The target is a cupin domain-containing protein from Derxia.

Target sequence: MPDTFPDLFWTSASNPASGWTPLRYTLDGAEHEFGEYTLLRERGSEGSVLQVGVWRCDKLGDTPFASEDGDETFLLLEGELLITEVASGRRHHYRAGDICTWTKGTRTVWTLTVPVRKMFVIADPAPVSP

Starting binder sequence: MLSEKEKERMKQRLVSALQDALENGMNPEQIDAFAEAFQALGAILQGDDSPESADRYDRALANFRQAIRDAQ

Co-folded model of the target and the binder:
């Protein structure tokens, strides 16, 4: 049967009533607000980050995005999502139940046609010196 | 090389454990262990599905499950 993940959408931990923070960032000189998140875990010191949480968005359309805090792995809990890589134009389509990984700083455009929820892990890999 | 059925089984096992942990609330140890298993699975699904990667995932999932039991 498809839709093996719908129960995750309705737990109190994956859809809490409060504690949501708007996701705001500057990308290429422009300010964006793109959904909202809540953190289950935030751990970090200088040069090290771990964030685990849930993000949701009901704003449809295209939004430029890049994860500047670290590499992101996410599980799509609800909806569907198109992510287009800016550099290559390559398109990635995700549905509820899909898991994927995105490298820190990859420039993308996220396209929502329905509301989306995801559970994510963001981790900053060790810096690589040139 | 992992089949699509094996990858789907891996996803189901991790998601089932996550759902159990979320219903009781996760402590920091459980969340950290989940993150390790989740990232390992993400790499496998993205194409790094060697036997070594599968072993790393199995160990990370076992650690996550142990962290769940330790909190009981």
């Amino acid at each position: 049967m498809p839709d093996t993940f719908p129960d995750l959408f309705w737990t109190s931990a994956s859809n809490p009533a409060s504690g949501w923070t708007p996701l705001r960032y500057t990308l290429d000189g422009a300010e964006h607000e793109f959904g909202e998140y809540t953190l289950l875990r935030e751990r970090g010191s200088e040069g090290s980050v771990l964030q685990v949480g849930v993000w949701r968005c009901d704003k449809l359309g295209d939004t430029p995005f890049a994860s500047e805090d670290g590499d992101e792995t996410f599980l799509l809990l609800e909806g569907e999502l198109l992510i287009t890589e800016v550099a290559s134009g390559r398109r990635h389509h995700y549905r509820a139940g899909d898991i994927c990984t995105w490298t820190k700083g990859t420039r993308t455009v996220w396209t929502l046609t329905v509301p989306v929820r995801k559970m994510f892990v963001i981790a900053d890999p060790a810096p690589v010196s040139p | 090389m992992l089949s699509e059925k094996e990858k789907e089984r891996m996803k189901q096992r991790l998601v089932s454990a996550l759902q159990d942990a979320l219903e009781n609330g996760m402590n920091p140890e459980q969340i950290d262990a989940f993150a390790e298993a989740f990232q390992a699975l993400g790499a496998i699904l993205q194409g790094d599905d060697s036997p070594e990667s599968a072993d790393r995932y199995d160990r990370a999932l076992a650690n996550f499950r142990q962290a769940i039991r330790d909190a009981q």

Every structure and every effect on binding described here comes from computation, not from experiment.

The first design makes V15->L, L18->A and Y57->F, and predicted affinity falls sharply. On binder helix 1, V15 packs against the target's F5 and L75, whereas L15 keeps only L75, and shortening L18 gives up the target's M119. Position 57, on helix 3, has no steady target contact either way. The binder shifts and sheds other contacts, so no one edit can be blamed.

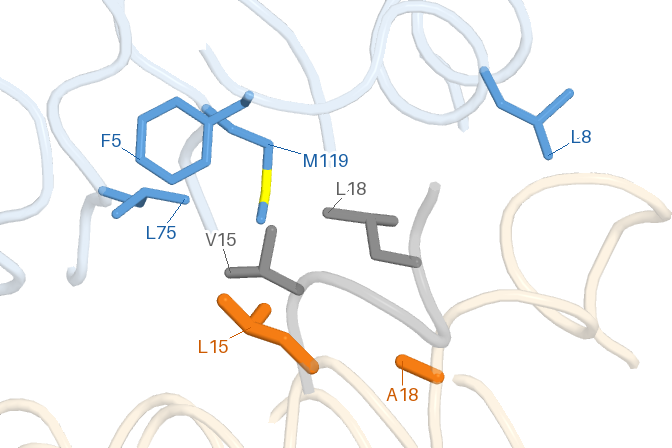
V15->L and L18->A near the target's F5, L8, L75 and M119, with old side chains gray, new ones orange and target residues blue. Throughout, dashed lines are the polar contacts of just the one model drawn; the text goes by what most predictions agree on, which may be fewer bonds.

With F34->R, L41->F and L45->Q, all on helix 2, predicted affinity falls steeply. The model can no longer place the binder with confidence. In the baseline, F34 rests on the target's V52 and M119, L45 rests on its I99, and L41 grazes that same isoleucine. Charged and polar groups probably suit this greasy surface poorly.

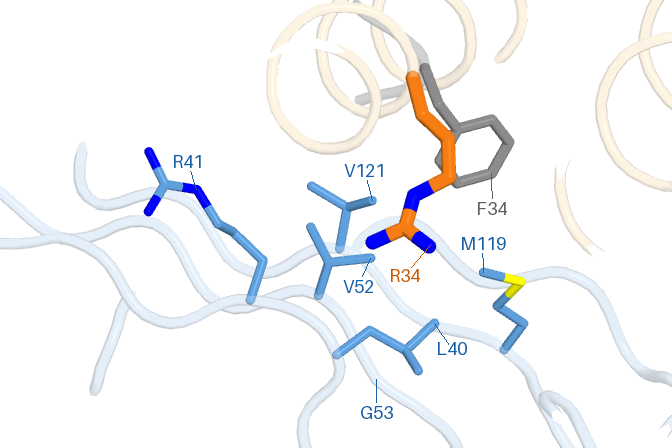
F34->R laid onto the baseline pose, near the target's L40, V52, M119 and V121.

Combining I31->Y, F38->I and G42->Y also brings a large fall in predicted affinity. No reliable pose emerges. Baseline I31 packs on the target's L40, R41 and V52, while F38 covers its T73, F74, L75, I99 and V121. G42 lies just off the target's T73 and T101, so a tyrosine there may lack room.

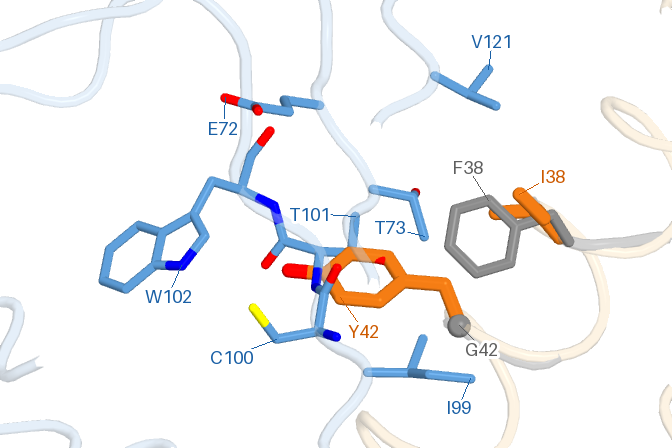
F38->I and G42->Y laid onto the baseline pose, near the target's T73, I99, T101 and V121.

The next design changes only Q39->N, and predicted affinity falls a long way. Its placement becomes uncertain. Q39, on helix 2, packs against the target's V121. Asparagine keeps the amide but is one methylene shorter, so reach may matter, though this modest contact hardly explains so large an effect.

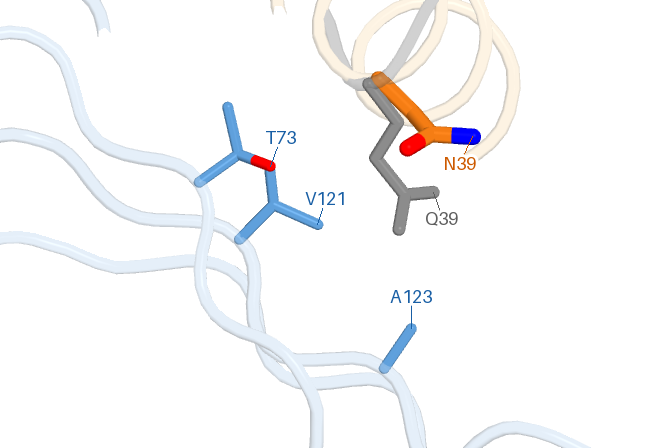
Q39->N laid onto the baseline pose, near the target's T73, V121 and A123.

After L18->I, P28->A and D32->E, predicted affinity is much lower. I18 only brushes the target's L75 and M119, where L18 packed on M119. Early in helix 2, A28 trades proline's packing on the target's R41 for a backbone hydrogen bond. D32 forms salt bridges with the target's R41 and R43, but E32 keeps only R41. Looser packing and weaker charge pairing may both contribute.

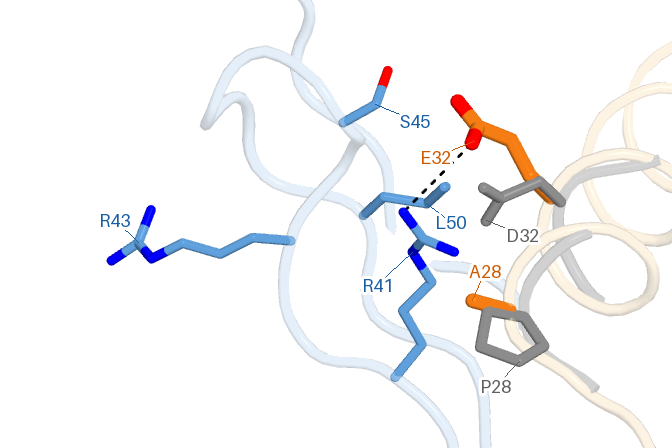
D32->E and P28->A near the target's R41, R43 and L50.

K11->S, M26->Q and D32->E together make predicted affinity fall heavily. The binder finds no dependable pose. K11, on helix 1, hydrogen-bonds to the backbone of the target's G97 and lies against its I99, and serine is probably too short for either. M26, in the loop after helix 1, only skims the target's L40 and M119. Both designs with E32 fare badly, but neither isolates it.

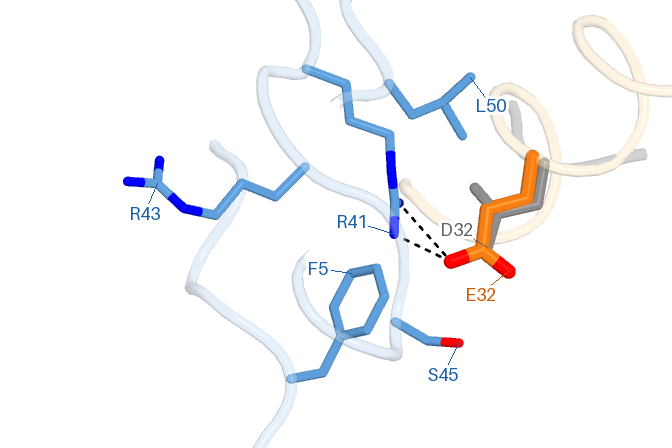
D32->E near the target's R41, R43 and S45.

With L18->A, F38->L and L61->M, predicted affinity rises. L38 reaches the same target residues as F38, A18 merely grazes the target's L75, and position 61 on helix 3 makes no steady contact before or after. The pose shifts, bringing binder L22 and M26 onto the target's M119 and V15 onto its G97, while contacts with its F5 and L8 lapse. Smaller side chains may let the helices settle closer. All three edits enter the baseline.

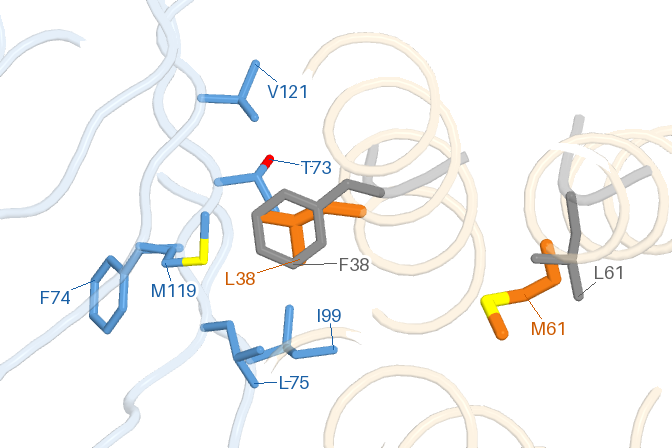
F38->L and L61->M, with the target's T73, F74, L75, I99 and V121.

On this baseline, F34->R, L38->F and L45->F cause predicted affinity to fall sharply. The pose cannot be trusted. F34 had been lying on the target's L75 and M119, L38 on the patch around L75, and L45 on its I99. Arginine at 34 again accompanies a large loss, consistent with a cost for burying charge, although the added rings could also crowd the interface.

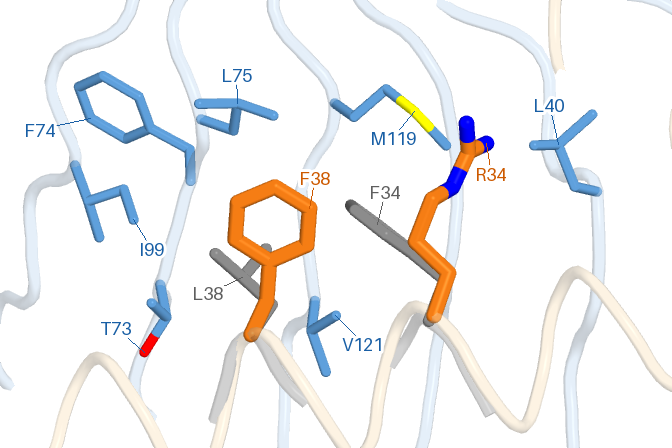
L38->F and F34->R laid onto the baseline pose, near the target's L75, I99, M119 and V121.

A design with K11->Y, I31->D and Q46->N shows a large fall in predicted affinity. It has no convincing placement. Tyrosine cannot replace the salt bridge K11 now makes with the target's D98, and aspartate puts charge where I31 meets the target's L40, R41 and V52. Q46, on helix 2, packs on the target's T101, which asparagine may not reach.

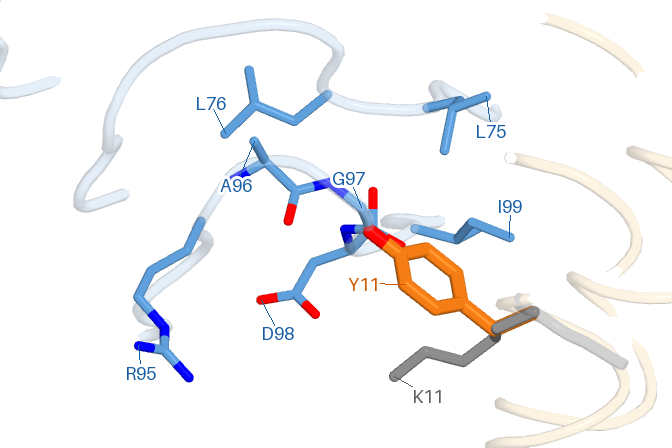
K11->Y laid onto the baseline pose, near the target's G97, D98 and I99.

M26->K is made alone, and predicted affinity rises. This loop residue leaves the target's M119 and packs on its T11, while binder V15 loses the target's G97. Lysine may suit the more polar spot, pairing a long aliphatic stem with a tip that can stay in water. K26 is carried forward.

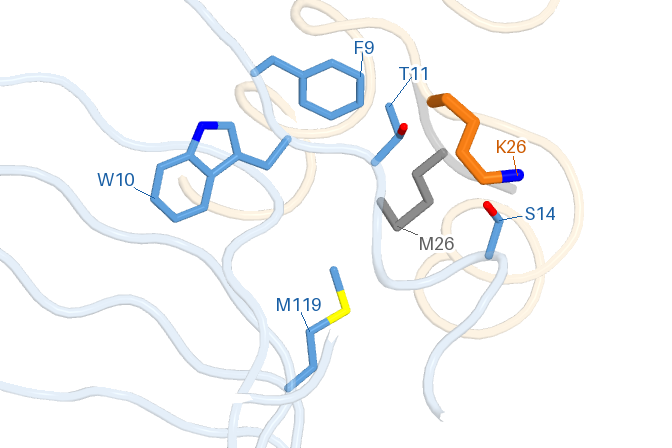
M26->K near the target's F9, T11 and M119.

Under L22->R, K26->R and A35->G, predicted affinity falls far below the baseline. The model settles on no firm pose. L22, on helix 1, packs on the target's V54 and M119, an unpromising place for a charge. R26 replaces the lysine lying on the target's T11. Glycine removes the methyl that A35 sets on the target's V121 and may loosen helix 2.

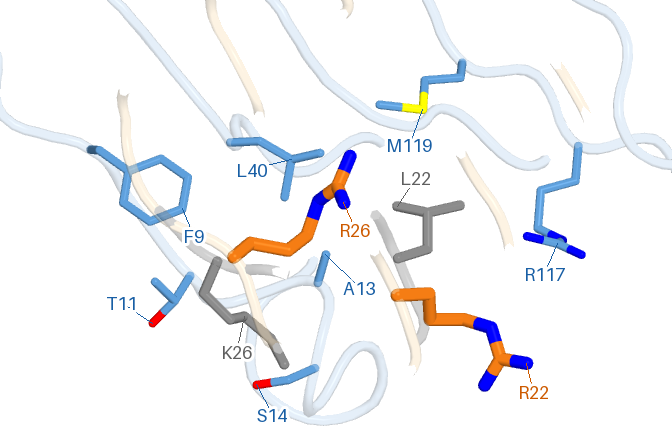
L22->R and K26->R laid onto the baseline pose, near the target's F9, T11 and M119.

The design carrying K26->M, G42->A and Q46->K sees predicted affinity fall. Position 26 returns from the target's T11 to its M119, and A42, like glycine, makes only glancing contact. K46 still packs on the target's T101 but lacks the hydrogen bond that Q46 makes to its backbone in this baseline. Undoing the favorable lysine and losing that bond are both plausible costs.

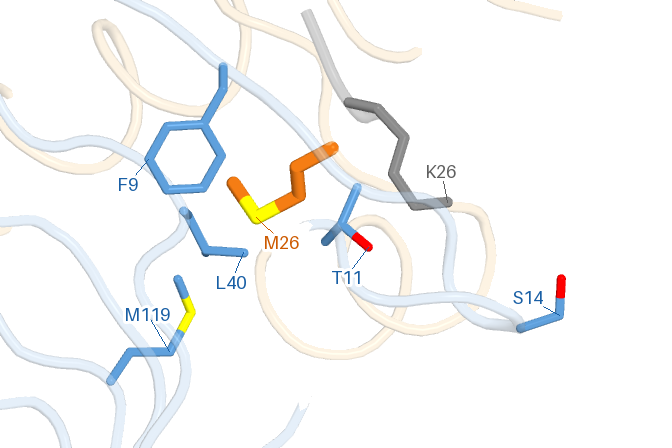
K26->M near the target's T11, L40 and M119.

Y57->F on its own leaves predicted affinity essentially unchanged. Neither ring makes steady contact with the target, so the hydroxyl appears to matter little. The baseline keeps Y57.

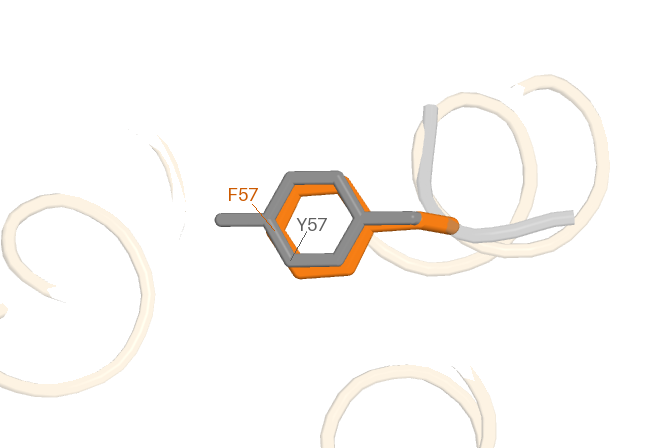
Y57->F, with no target residue close enough to be drawn.

When V15->L, D20->E and K26->M are combined, predicted affinity rises. V15 packs only on the target's L75, while in the shifted pose the longer L15 also reaches its L77 and G97. Position 20 has no steady target contact either way, and M26 moves from the target's T11 back to M119. The wider reach of L15 is the likeliest gain, though it is not isolated. L15 and A18 also appeared in the unfavorable first design, so their value seems to depend on context, perhaps on L38. All three edits join the baseline.

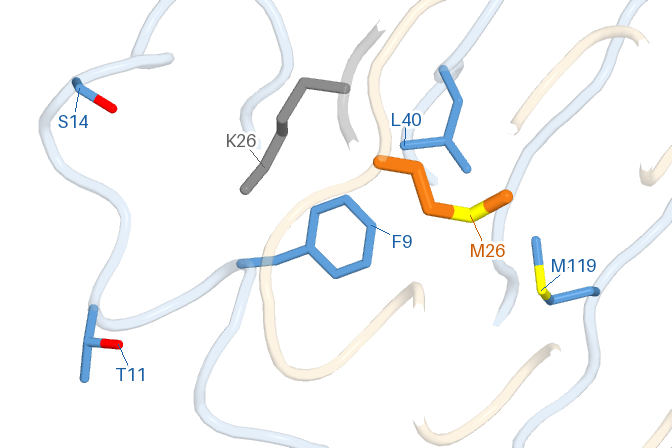
K26->M near the target's F9, T11 and M119.

With M26->F, D32->F and Q46->Y, predicted affinity falls. F26 adds the target's L40 to its M119 contact, and Y46 extends from the target's T101 to C100 and hydrogen-bonds to the backbone of its I99. F32, however, gives up the salt bridge and only brushes the target's R41, and in the shifted pose binder A35 leaves the target's V121. The new contacts apparently do not repay these losses.

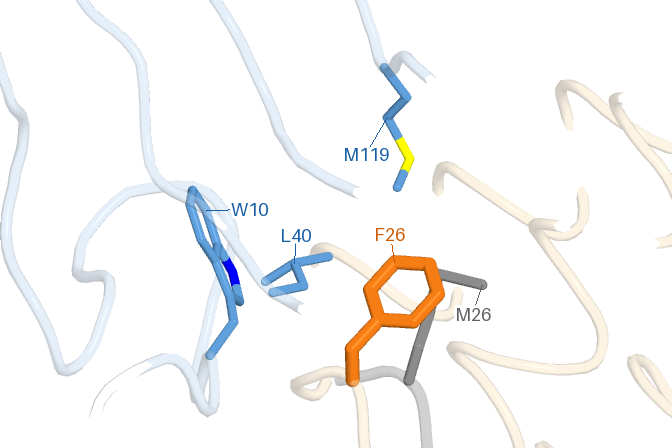
M26->F near the target's W10, L40 and M119.

L15->I, Q19->R and G25->K send predicted affinity steeply down. I15 keeps the target's L75 and G97 but misses L77, and R19 loses the light touch Q19 had on that leucine. Loop position 25 has no steady target contact before or after. The pose shifts, perhaps because isoleucine branches nearer the backbone or because the loop needs glycine's flexibility.

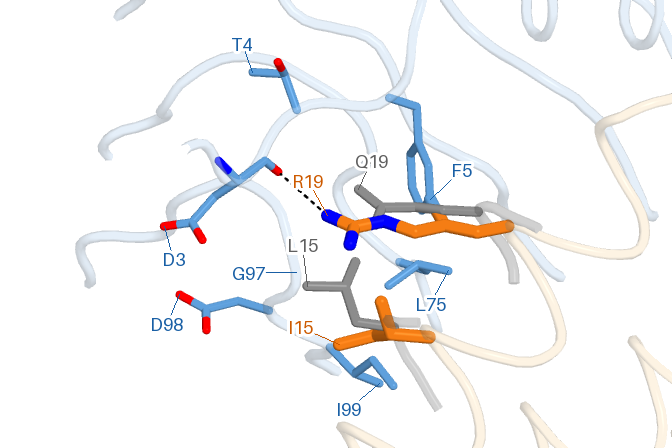
L15->I and Q19->R near the target's F5, L75 and G97.

A18->W is the only edit in the next design, and predicted affinity falls sharply. Alanine just grazes the target's L75 and M119, whereas tryptophan packs on its F9 and M119. But the binder shifts, pulling L15 off the target's L77 and G97, and L22 off its L8. The large ring seems to wedge helix 1 away from its other contacts.

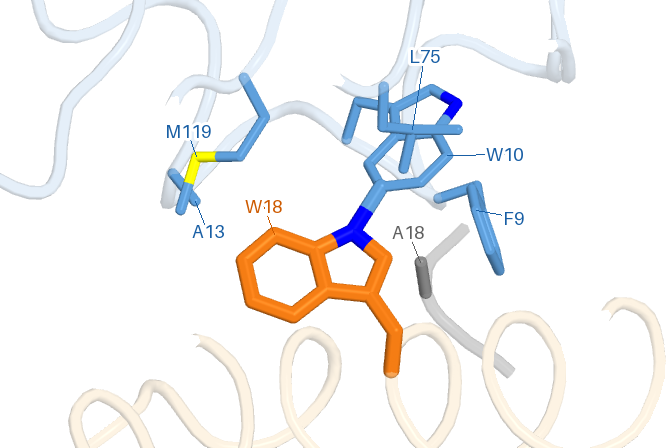
A18->W near the target's F9, L75 and M119.

The best design overall is the baseline left by V15->L, D20->E and K26->M. It differs from the start by V15->L, L18->A, D20->E, F38->L and L61->M, with much higher predicted affinity and a confidently modelled interface.

Final binder sequence: MLSEKEKERMKQRLLSAAQEALENGMNPEQIDAFAEALQALGAILQGDDSPESADRYDRAMANFRQAIRDAQ

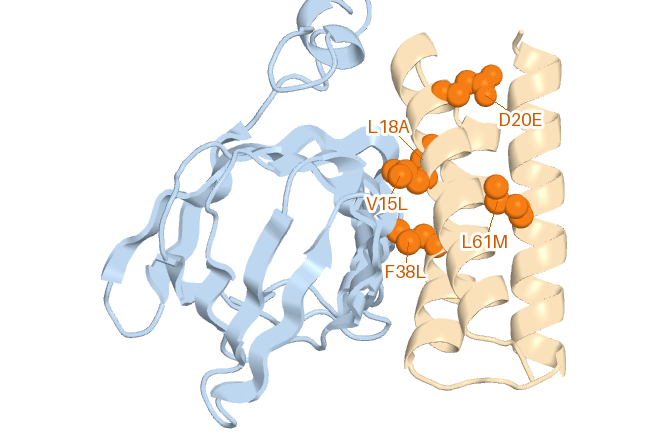
The whole final complex, with the target pale blue, the binder pale orange and side chains that differ from the start as orange spheres.

For this target, the predictions favor two helices laying closely fitted hydrophobic side chains across its strands. On binder helix 1, that means leucine at 15 for the target's L75 and L77, leucine at 22 for its L8, F9, V54 and M119, and a small residue at 18. On helix 2, binder I31, F34, A35 and L38 cover the target's V52, L75, I99, M119 and V121, with L41 and L45 adding to the packing on I99.

Around this core, the predictions favor lysine at binder position 11 for the target's D98, aspartate at 32 for its R41, and glutamines at 39 and 46 for its V121 and T101. Loop position 26 accepts methionine or lysine, while helix 3 makes no steady contact.

The clearest things to avoid are tryptophan at 18 and asparagine at 39, each tested alone. Combined edits also argue, less firmly, against charge at 22, 31 or 34, bulk at 42, and removing either salt bridge. Added contacts appear to help only when the rest of the binder stays well seated.